# Editing a minibinder against a long-chain fatty acid-CoA ligase

The target is a long-chain fatty acid-CoA ligase from Hypocreales.

Target sequence: MALTRDGWFKSGDLGEFDDNGHLRAIDRVKNLVKTQGGEYIALEKLESVYRGTQTIIDVMEHADSQHSRPIAVIMPNETVLVEKIKGLGVDEHSMHYDPKVRSLILKDLQGTGKRSGLAGMEIVSGVVITDEEWTPPSGLVTATHKLNRKIIREKFKKEIDECLKNSP

Starting binder, the first baseline: SEREELQRYIDALREILDNGEELPAEEFDRLVDIIQAMEEAGDDFEDELQELAELLLRAIEQRRRRRQQ

Co-folded model of the target and the binder:
Amino acid sequence: MALTRDGWFKSGDLGEFDDNGHLRAIDRVKNLVKTQGGEYIALEKLESVYRGTQTIIDVMEHADSQHSRPIAVIMPNETVLVEKIKGLGVDEHSMHYDPKVRSLILKDLQGTGKRSGLAGMEIVSGVVITDEEWTPPSGLVTATHKLNRKIIREKFKKEIDECLKNSP
Amino acid sequence: SEREELQRYIDALREILDNGEELPAEEFDRLVDIIQAMEEAGDDFEDELQELAELLLRAIEQRRRRRQQ
């Protein structure tokens, strides 16, 4: 019946990876969001790609019908960032709020997306740096490390809204 | 049966895409709605859901290529 059934099923978790190491189709279409141009993007596909970025630990993608490109809400990789900001005049104790750090992480995310073959409309236009660890006690992720999107959006709403003002 | 109707829908979508035809915007939105509803309903149609998701990804890619030209 289904020609795509071979090798896709994996016990113990919902729709993880196929036999080729790629996300299954159903996992790539979770959390589809329609953008300004009427195009759909799959937030979980983007998160899987962007999570490979060296300057971050974790990411939640945000998109909506009022903007043509997504933005990323991220947990920064402070160890990597401290090394990359040497010589930039950035105080490491306030680096989460420094525009130079925001720009550095954004460029890193965009590079990851492009190298991974994401379409232009899937390349993030902005980044929100969070200054918290994303752990189950924080409420930002579940015990199985799935994102609590509603909680993240509510907690960082002001930062998300500000980022979106400067996005296309 | 419900499974038979779903398979006919899948086959029709596949034929449209195999012929290089673009899904109309209304049909595109309907496919998204169907997939989301099936995800909420549980695992009764896992194979069919995977096929629909693959067809949706094909439709997304086809639509992007047209808009980028």

All structures and binding outcomes here are computed predictions, not measurements.

## 1. I35Q/E39K/Q68E

Binder Glu39 rests against target Ile26, while binder Ile35 grazes target Ile26 and Val29, and binder Gln68 grazes target Ala119. Could I35Q/E39K/Q68E cost the binder some of its grip?

Yes, the predicted grip loosens, and the baseline stays. No reliable pose emerges, so the new contacts are unknown. A lysine near target Lys30 or a polar glutamine beside hydrophobic residues could be responsible.

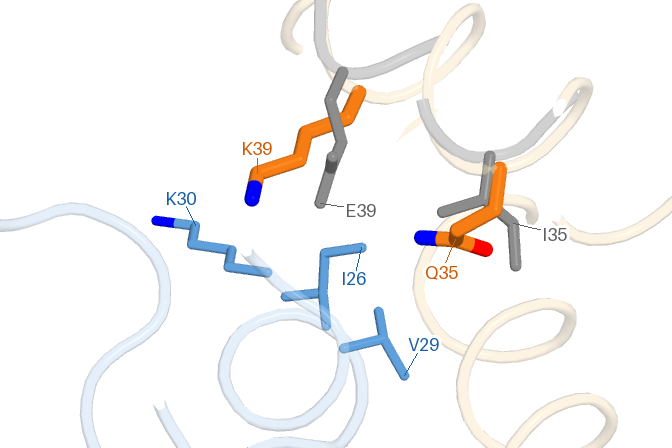
E39K and I35Q, with the variant laid onto the earlier pose, showing old side chains in gray, new ones in orange and target Ile26, Val29 and Lys30 in blue. Only one of the repeated predictions is pictured each time, with dashes for its possible hydrogen bonds; the text counts only contacts that most of the models share.

## 2. Q7R/E27L/E39D

Binder Gln7 and Glu27 make no lasting target contact, while its Glu39 lies against target Ile26. Would Q7R/E27L/E39D be expected to raise or lower binding?

Neither; binding would likely be about unchanged, and the baseline is kept. Binder Arg7 and Leu27 remain off the interface, and Asp39 only brushes target Ile26 and Lys30. In a shifted pose, binder Gln36 hydrogen-bonds to the backbone of target Val29 and Leu32, while binder Leu56 loses its packing against that valine. These changes may cancel.

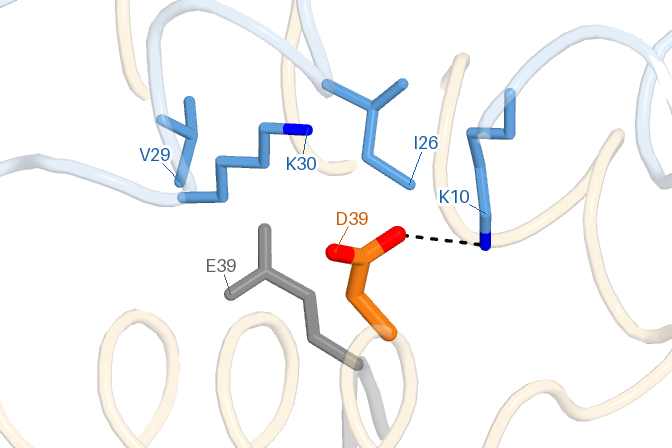
E39D with target Lys10, Ile26, Val29 and Lys30.

## 3. E39D/D47E/R64E

Binder Glu39 touches target Ile26, and binder Asp47 forms a salt bridge with target Arg5. Binder Arg64 pairs with target Glu122 and bonds to the backbone of target Tyr40, but lies near the target's positive Lys45. Does E39D/D47E/R64E weaken binding?

No, it is predicted to strengthen it, and the variant becomes the baseline. The pose moves: binder Asp39 meets target Ile26 and Lys30, and binder Gln36 bonds to the backbone of target Lys30 and Leu32. Neither new glutamate holds a steady contact. Relief of charge repulsion may help outweigh the lost salt bridges, but no single edit can be credited.

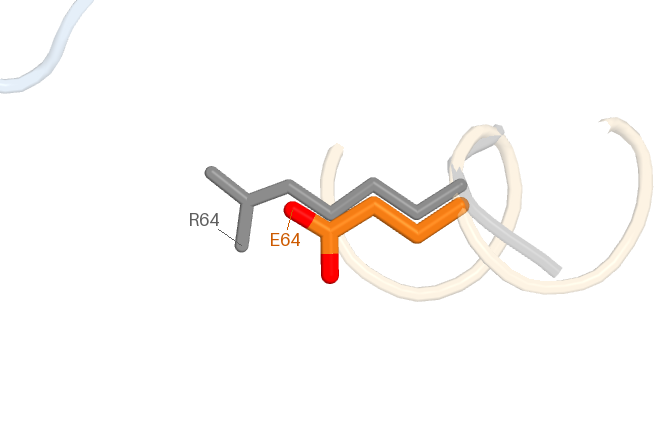
R64E, with the old binder laid onto the new pose and no target residue close enough to draw.

## 4. Q36N/L49F/E54D

Binder Gln36 bonds to the backbone of target Lys30 and Leu32, binder Leu49 leans on target Ile26, and binder Glu54 skims target Ala25. Does Q36N/L49F/E54D outperform the baseline?

No, it underperforms by a wide margin in the prediction and is dropped. Binder Phe49 and Asp54 keep similar contacts, but Asn36 merely grazes target Asn31 and Leu32, and binder Leu56 slips off target Leu32. Asparagine may be too short to reach the backbone, although the other edits could contribute.

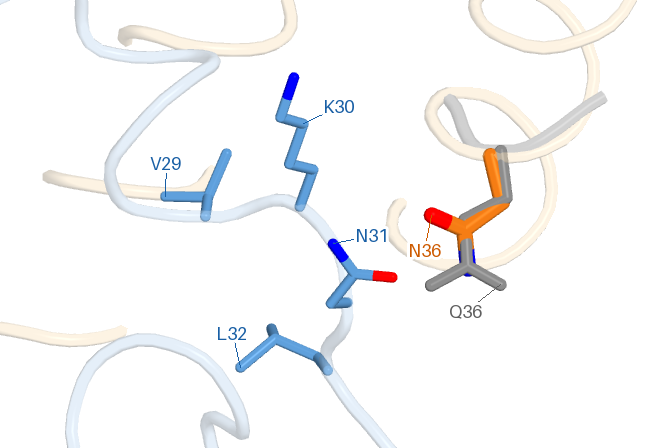
Q36N with target Val29, Lys30, Asn31 and Leu32.

## 5. L57F

Leu57, in the binder's third helix, nestles among Ala25, Arg28 and Val29 of a target helix. Which binds more strongly, L57F or the baseline?

The baseline is predicted to be far stronger and is retained. Binder Phe57 keeps only target Arg28, and the pose shifts. The rigid aromatic ring probably fits this spot less well than a branched leucine.

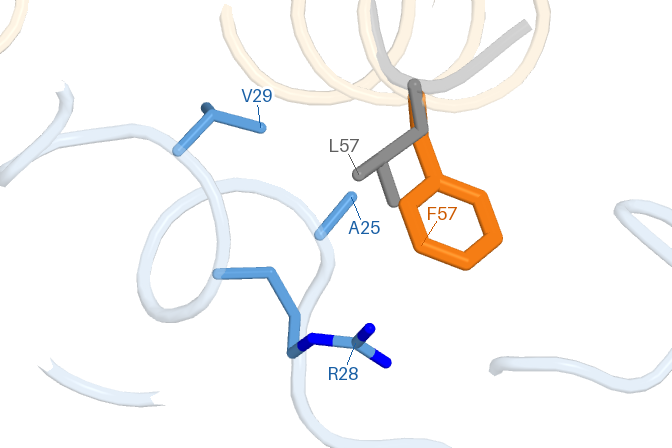
L57F with target Ala25, Arg28 and Val29.

## 6. Q50V/A53W/L57I

Along the same helix, binder Gln50 touches target Ile26, Ala53 touches target Ala25 and Ile26, and Leu57 touches target Ala25, Arg28 and Val29. Could Q50V/A53W/L57I cost the binder some grip?

Yes, the modelled grip loosens greatly, so the edits are discarded. The variant cannot be placed with confidence. Tryptophan crowding a space suited to alanine is a plausible cause, though it is not tested alone.

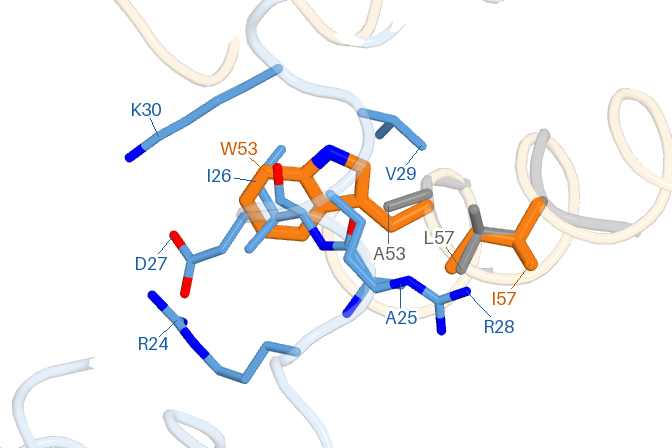
A53W and L57I, with the variant laid onto the earlier pose beside target Arg24 through Lys30.

## 7. D29E/L49V/L57N

Binder Asp29 forms a salt bridge with target Lys34 and a hydrogen bond with target Tyr40. Binder Leu49 covers target Ile26, and binder Leu57 covers target Ala25, Arg28 and Val29. Would D29E/L49V/L57N be expected to raise or lower binding?

Lower it, most likely by a lot, so the baseline stands. Binder Glu29 keeps the salt bridge but loses the hydrogen bond, and Val49 still reaches target Ile26. Binder Asn57 bonds to target Arg28 and the backbone of target Ala25, but packs only against the arginine. Its polar contacts may be a poor exchange for hydrophobic packing.

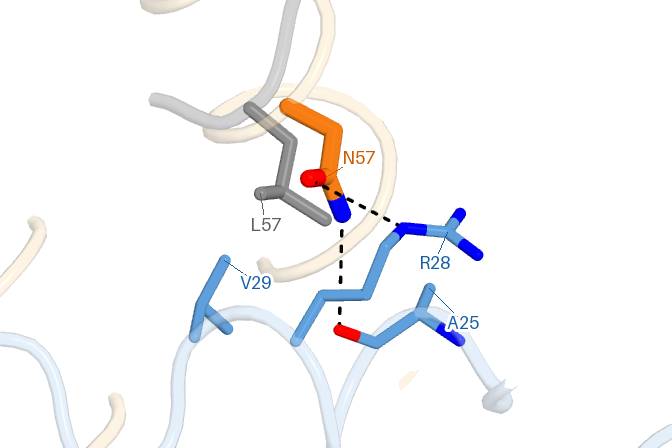
L57N with target Ala25, Arg28 and Val29.

## 8. Q36T

Gln36, in the binder's second helix, lies against target Lys30 and bonds to the target backbone there and at Leu32. Does Q36T weaken binding?

Yes, it is predicted to, and the edit is not kept. The pose shifts, and binder Thr36 finds no steady partner. This lone edit suggests that glutamine's reach matters in this baseline, in keeping with the asparagine in variant 4.

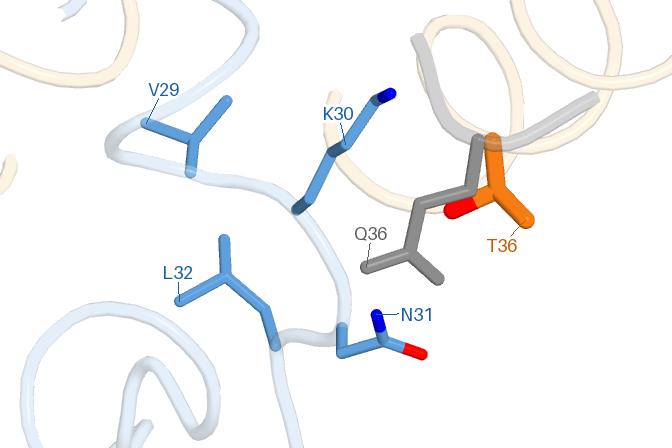
Q36T with target Val29, Lys30, Asn31 and Leu32.

## 9. D29Q

Binder Asp29 faces the target's strands, pairing with Lys34 and hydrogen-bonding to Tyr40. Does D29Q outperform the baseline?

No, it is predicted to underperform, and the aspartate stays. Binder Gln29 still bonds to target Tyr40, but the salt bridge is gone, and binder Val32 loses its packing against that tyrosine. A new salt bridge between binder Glu46 and target Arg24 apparently fails to compensate. Negative charge beside target Lys34 seems valuable.

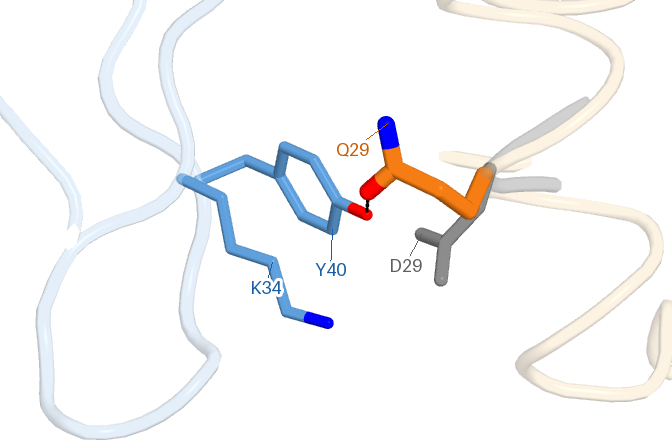
D29Q with target Lys34 and Tyr40.

## 10. I35M/A53L/R63K

Binder Ile35 meets target Val29, binder Ala53 sits against target Ala25 and Ile26, and binder Arg63 just reaches target Tyr40. Which binds more strongly, I35M/A53L/R63K or the baseline?

The baseline does, by a large computed margin, and it remains. Binder Met35 keeps target Val29, Lys63 brushes target Trp8, and Leu53 holds only target Ala25. Binder Leu56 and Leu57 lose packing against target Leu32 and Ala25, respectively. Extra bulk at position 53 may lever the third helix away.

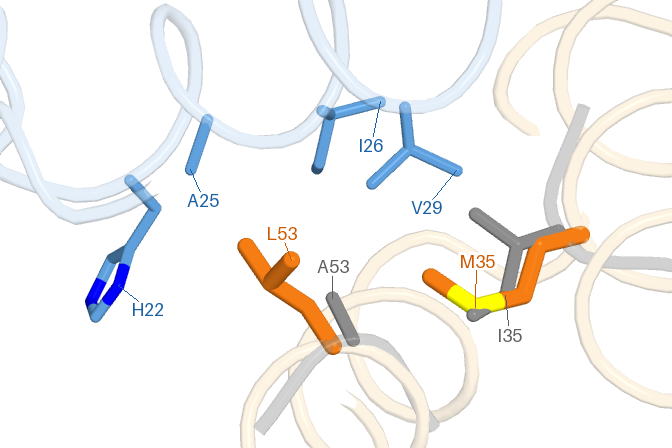
A53L and I35M, with the old binder laid onto the new pose beside target His22, Ala25, Ile26 and Val29.

## 11. I60F

Binder Ile60, in the third helix, rests on Leu32 in a target strand. Could I60F cost the binder some grip?

No, the predicted grip tightens, and I60F joins the baseline. Binder Phe60 keeps target Leu32 and extends to target Tyr40, Ile41 and Ala42. As the pose adjusts, binder Asp39 gains a salt bridge with target Lys30, while binder Gln36 lets go of that lysine. The ring likely covers a broad, largely hydrophobic surface that isoleucine cannot span.

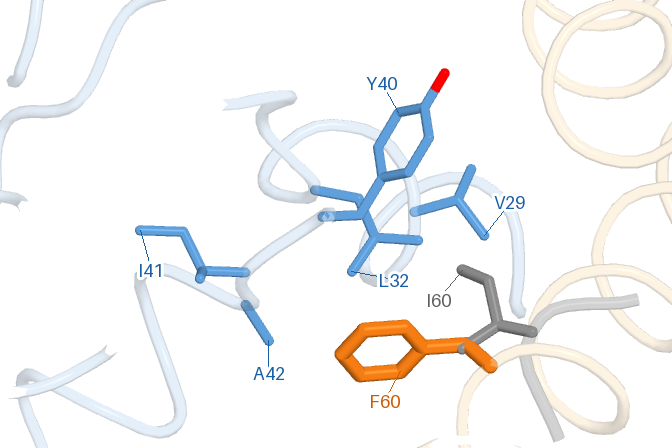
I60F with target Val29, Leu32, Tyr40, Ile41 and Ala42.

## 12. L57F

With Phe60 in place, binder Leu57 still contacts target Ala25, Arg28 and Val29. Would L57F now be expected to raise or lower binding?

Lower it, most likely, so leucine stays. The pose moves, and binder Phe57 again packs only against target Arg28. A ring that suits the target's strands seems ill matched to this helical patch.

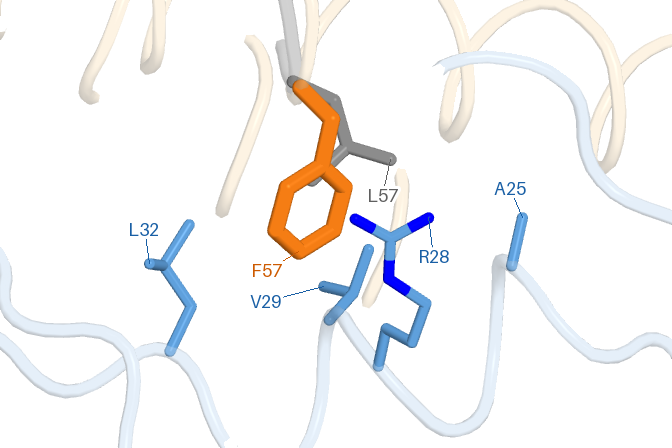
L57F with target Ala25, Arg28, Val29 and Leu32.

## 13. E46I

Binder Glu46, in the third helix, has no stable target partner in this baseline. Does E46I weaken binding?

No, predicted binding looks about the same, and the edit is not carried forward. Binder Ile46 also lacks a partner, which may explain the tolerance. A pose shift lets binder Asp39 pack against target Lys30 and binder Glu54 bond to target His22, without evident benefit.

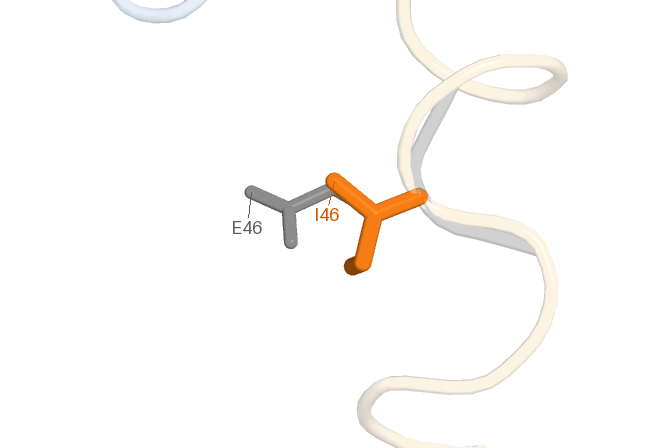
E46I, with the old binder laid onto the new pose and no target residue near enough to show.

## 14. D29V/I35V/A53L

Binder Asp29 engages target Lys34 and Tyr40, binder Ile35 skims target Ile26 and Val29, and binder Ala53 fits against target Ala25 and Ile26. Does D29V/I35V/A53L outperform the baseline?

No, it is predicted to underperform severely and is set aside. There is no dependable pose from which to read contacts. Lost charge at position 29 and added bulk at 53 are both suspects, given variants 9 and 10.

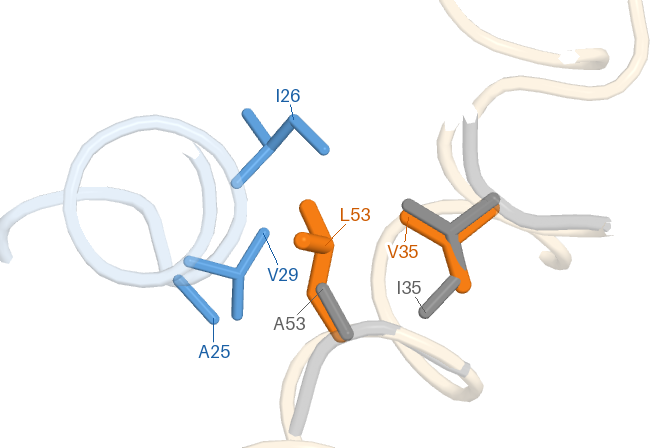
A53L and I35V, with the variant laid onto the earlier pose beside target Ala25, Ile26 and Val29.

## 15. I35Y/D39E/R67W

Binder Ile35 lightly touches target Ile26 and Val29, and binder Asp39 pairs with target Lys30. Binder Arg67 pairs with target Glu39 and leans on target Met121. Which binds more strongly, I35Y/D39E/R67W or the baseline?

The baseline is predicted to be stronger and is kept. Binder Tyr35 meets target Val29, and binder Trp67 hydrogen-bonds to target Glu39 while spreading over target Ala119, Met121 and Glu122. However, the binder's Glu39 only grazes target Lys30, and its Leu49 leaves target Ile26. The added packing may not repay the lost salt bridges.

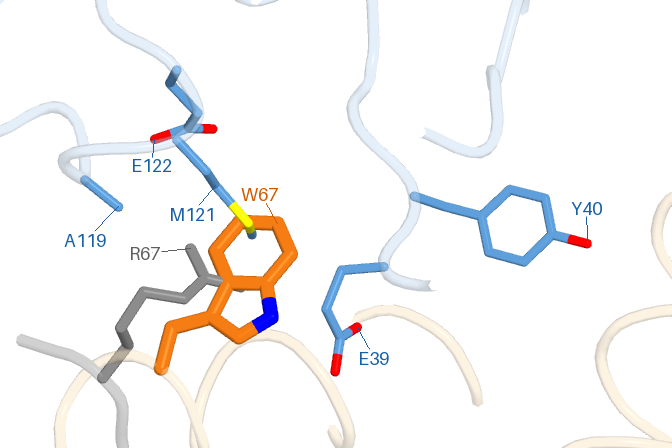
R67W with target Glu39, Tyr40, Ala119, Met121 and Glu122.

## 16. V32H

Binder Val32, in the second helix, lies against target Tyr40. Could V32H cost the binder some grip?

No, the modelled grip tightens, making this the baseline. Binder His32 preserves the tyrosine contact and adds a hydrogen bond to the backbone of target Leu32, while binder Asp39 regains target Ile26. Histidine probably helps because its ring can both pack and hydrogen-bond, whereas valine's side chain can only pack.

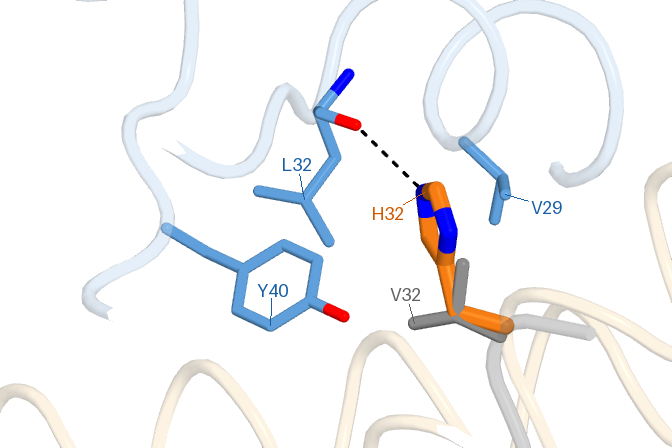
V32H with target Val29, Leu32 and Tyr40.

## 17. F28L/L56I/R67K

Binder Phe28 touches target Tyr40, binder Leu56 touches target Val29 and Leu32, and binder Arg67 pairs with target Glu39. Would F28L/L56I/R67K be expected to raise or lower binding?

Lower it sharply, most likely, and the baseline holds. Binder Lys67 preserves the salt bridge, but Leu28 and Ile56 lose steady contact. In the shifted pose, binder Arg63 and Glu64 lose salt bridges with target Glu39 and Lys45. The edits are chemically conservative, so size and shape at positions 28 and 56 may be what matters.

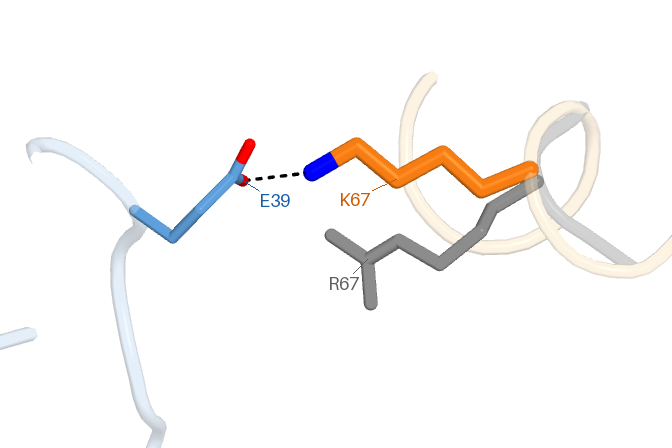
R67K, with the old binder laid onto the new pose beside target Glu39.

## 18. L57F

In the baseline carrying His32, binder Leu57 remains against target Ala25, Arg28 and Val29. Does L57F weaken binding here?

Yes, predicted binding falls steeply, and leucine is retained. Even without a pose shift, binder Phe57 holds only target Arg28. The same loss in three backgrounds points to a local mismatch of shape.

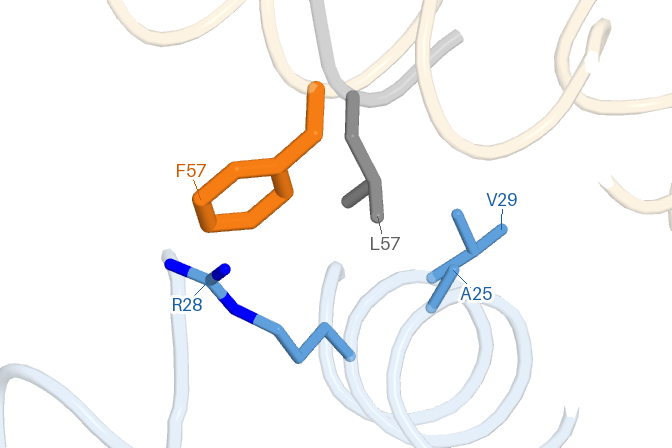
L57F with target Ala25, Arg28 and Val29.

## 19. I10R/Q36V/Q50E

Binder Ile10 and, by now, Gln36 have no steady target contact, while binder Gln50 rests on target Ile26. Does I10R/Q36V/Q50E outperform the baseline?

Yes, it is predicted to, and all three edits are kept. Binder Arg10 stays off the interface, Val36 packs against target Lys30, and Glu50 lies along target Arg24 and Ala25, bonding to the target backbone at Ala25 and Ile26. Binder His32 gains a bond to the backbone of target Val29, although binder Leu56 loses target Leu32. Unlike in variant 8, binder Gln36 has no bonds to forfeit, which may make it replaceable. The edits' separate contributions are unknown.

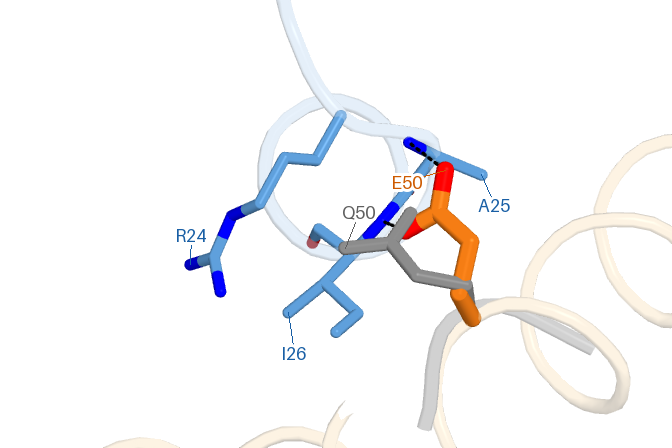
Q50E, with the old binder laid onto the new pose beside target Arg24, Ala25 and Ile26.

## What the predictions favor

Variant 19 is the best design overall. It carries I10R/V32H/Q36V/E39D/D47E/Q50E/I60F/R64E and is predicted to bind far better than the start, with a confidently modelled interface.

Final sequence: SEREELQRYRDALREILDNGEELPAEEFDRLHDIIVAMDEAGDDFEEELEELAELLLRAFEQRERRRQQ

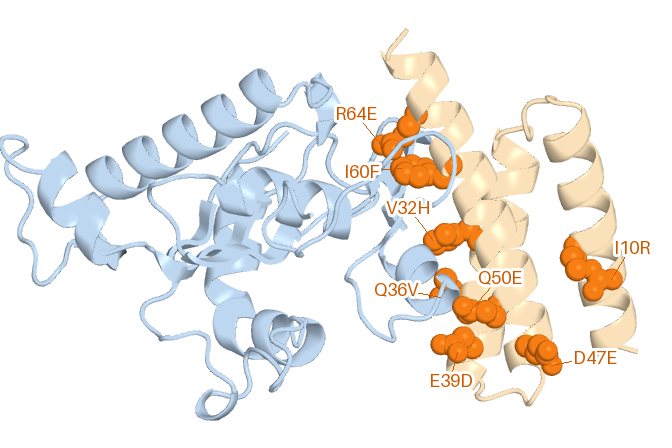
The final complex, with the target in pale blue, the binder in pale orange and side chains that differ from the start as orange spheres.

Against the target helix bearing Ala25, Ile26 and Val29, the predictions favor closely fitted aliphatic side chains: binder Ile35, Leu49, Leu56 and especially Leu57, around a small Ala53. Against target Leu32 and Tyr40 in the strands, they favor rings: binder Phe28, Phe60 and a His32 that also bonds to the backbone. Single edits support the choices at 32, 57 and 60, while the others rest on combined edits.

Around this core, they favor complementary charges. Binder Asp29 pairs with target Lys34, binder Asp39 with target Arg24 and Lys30, binder Glu64 with target Lys45, and binder Arg63 and Arg67 with target Glu39. Binder Glu50 adds bonds to the target backbone. Position 36 appears to depend on its setting, needing glutamine while it reaches the backbone and accepting valine once those bonds are gone.

The predictions argue against phenylalanine at binder position 57 and against removing the negative charge at 29. Less directly, they also disfavor bulk at 53, a polar residue at 57 and reshaped hydrophobic side chains at 28 and 56.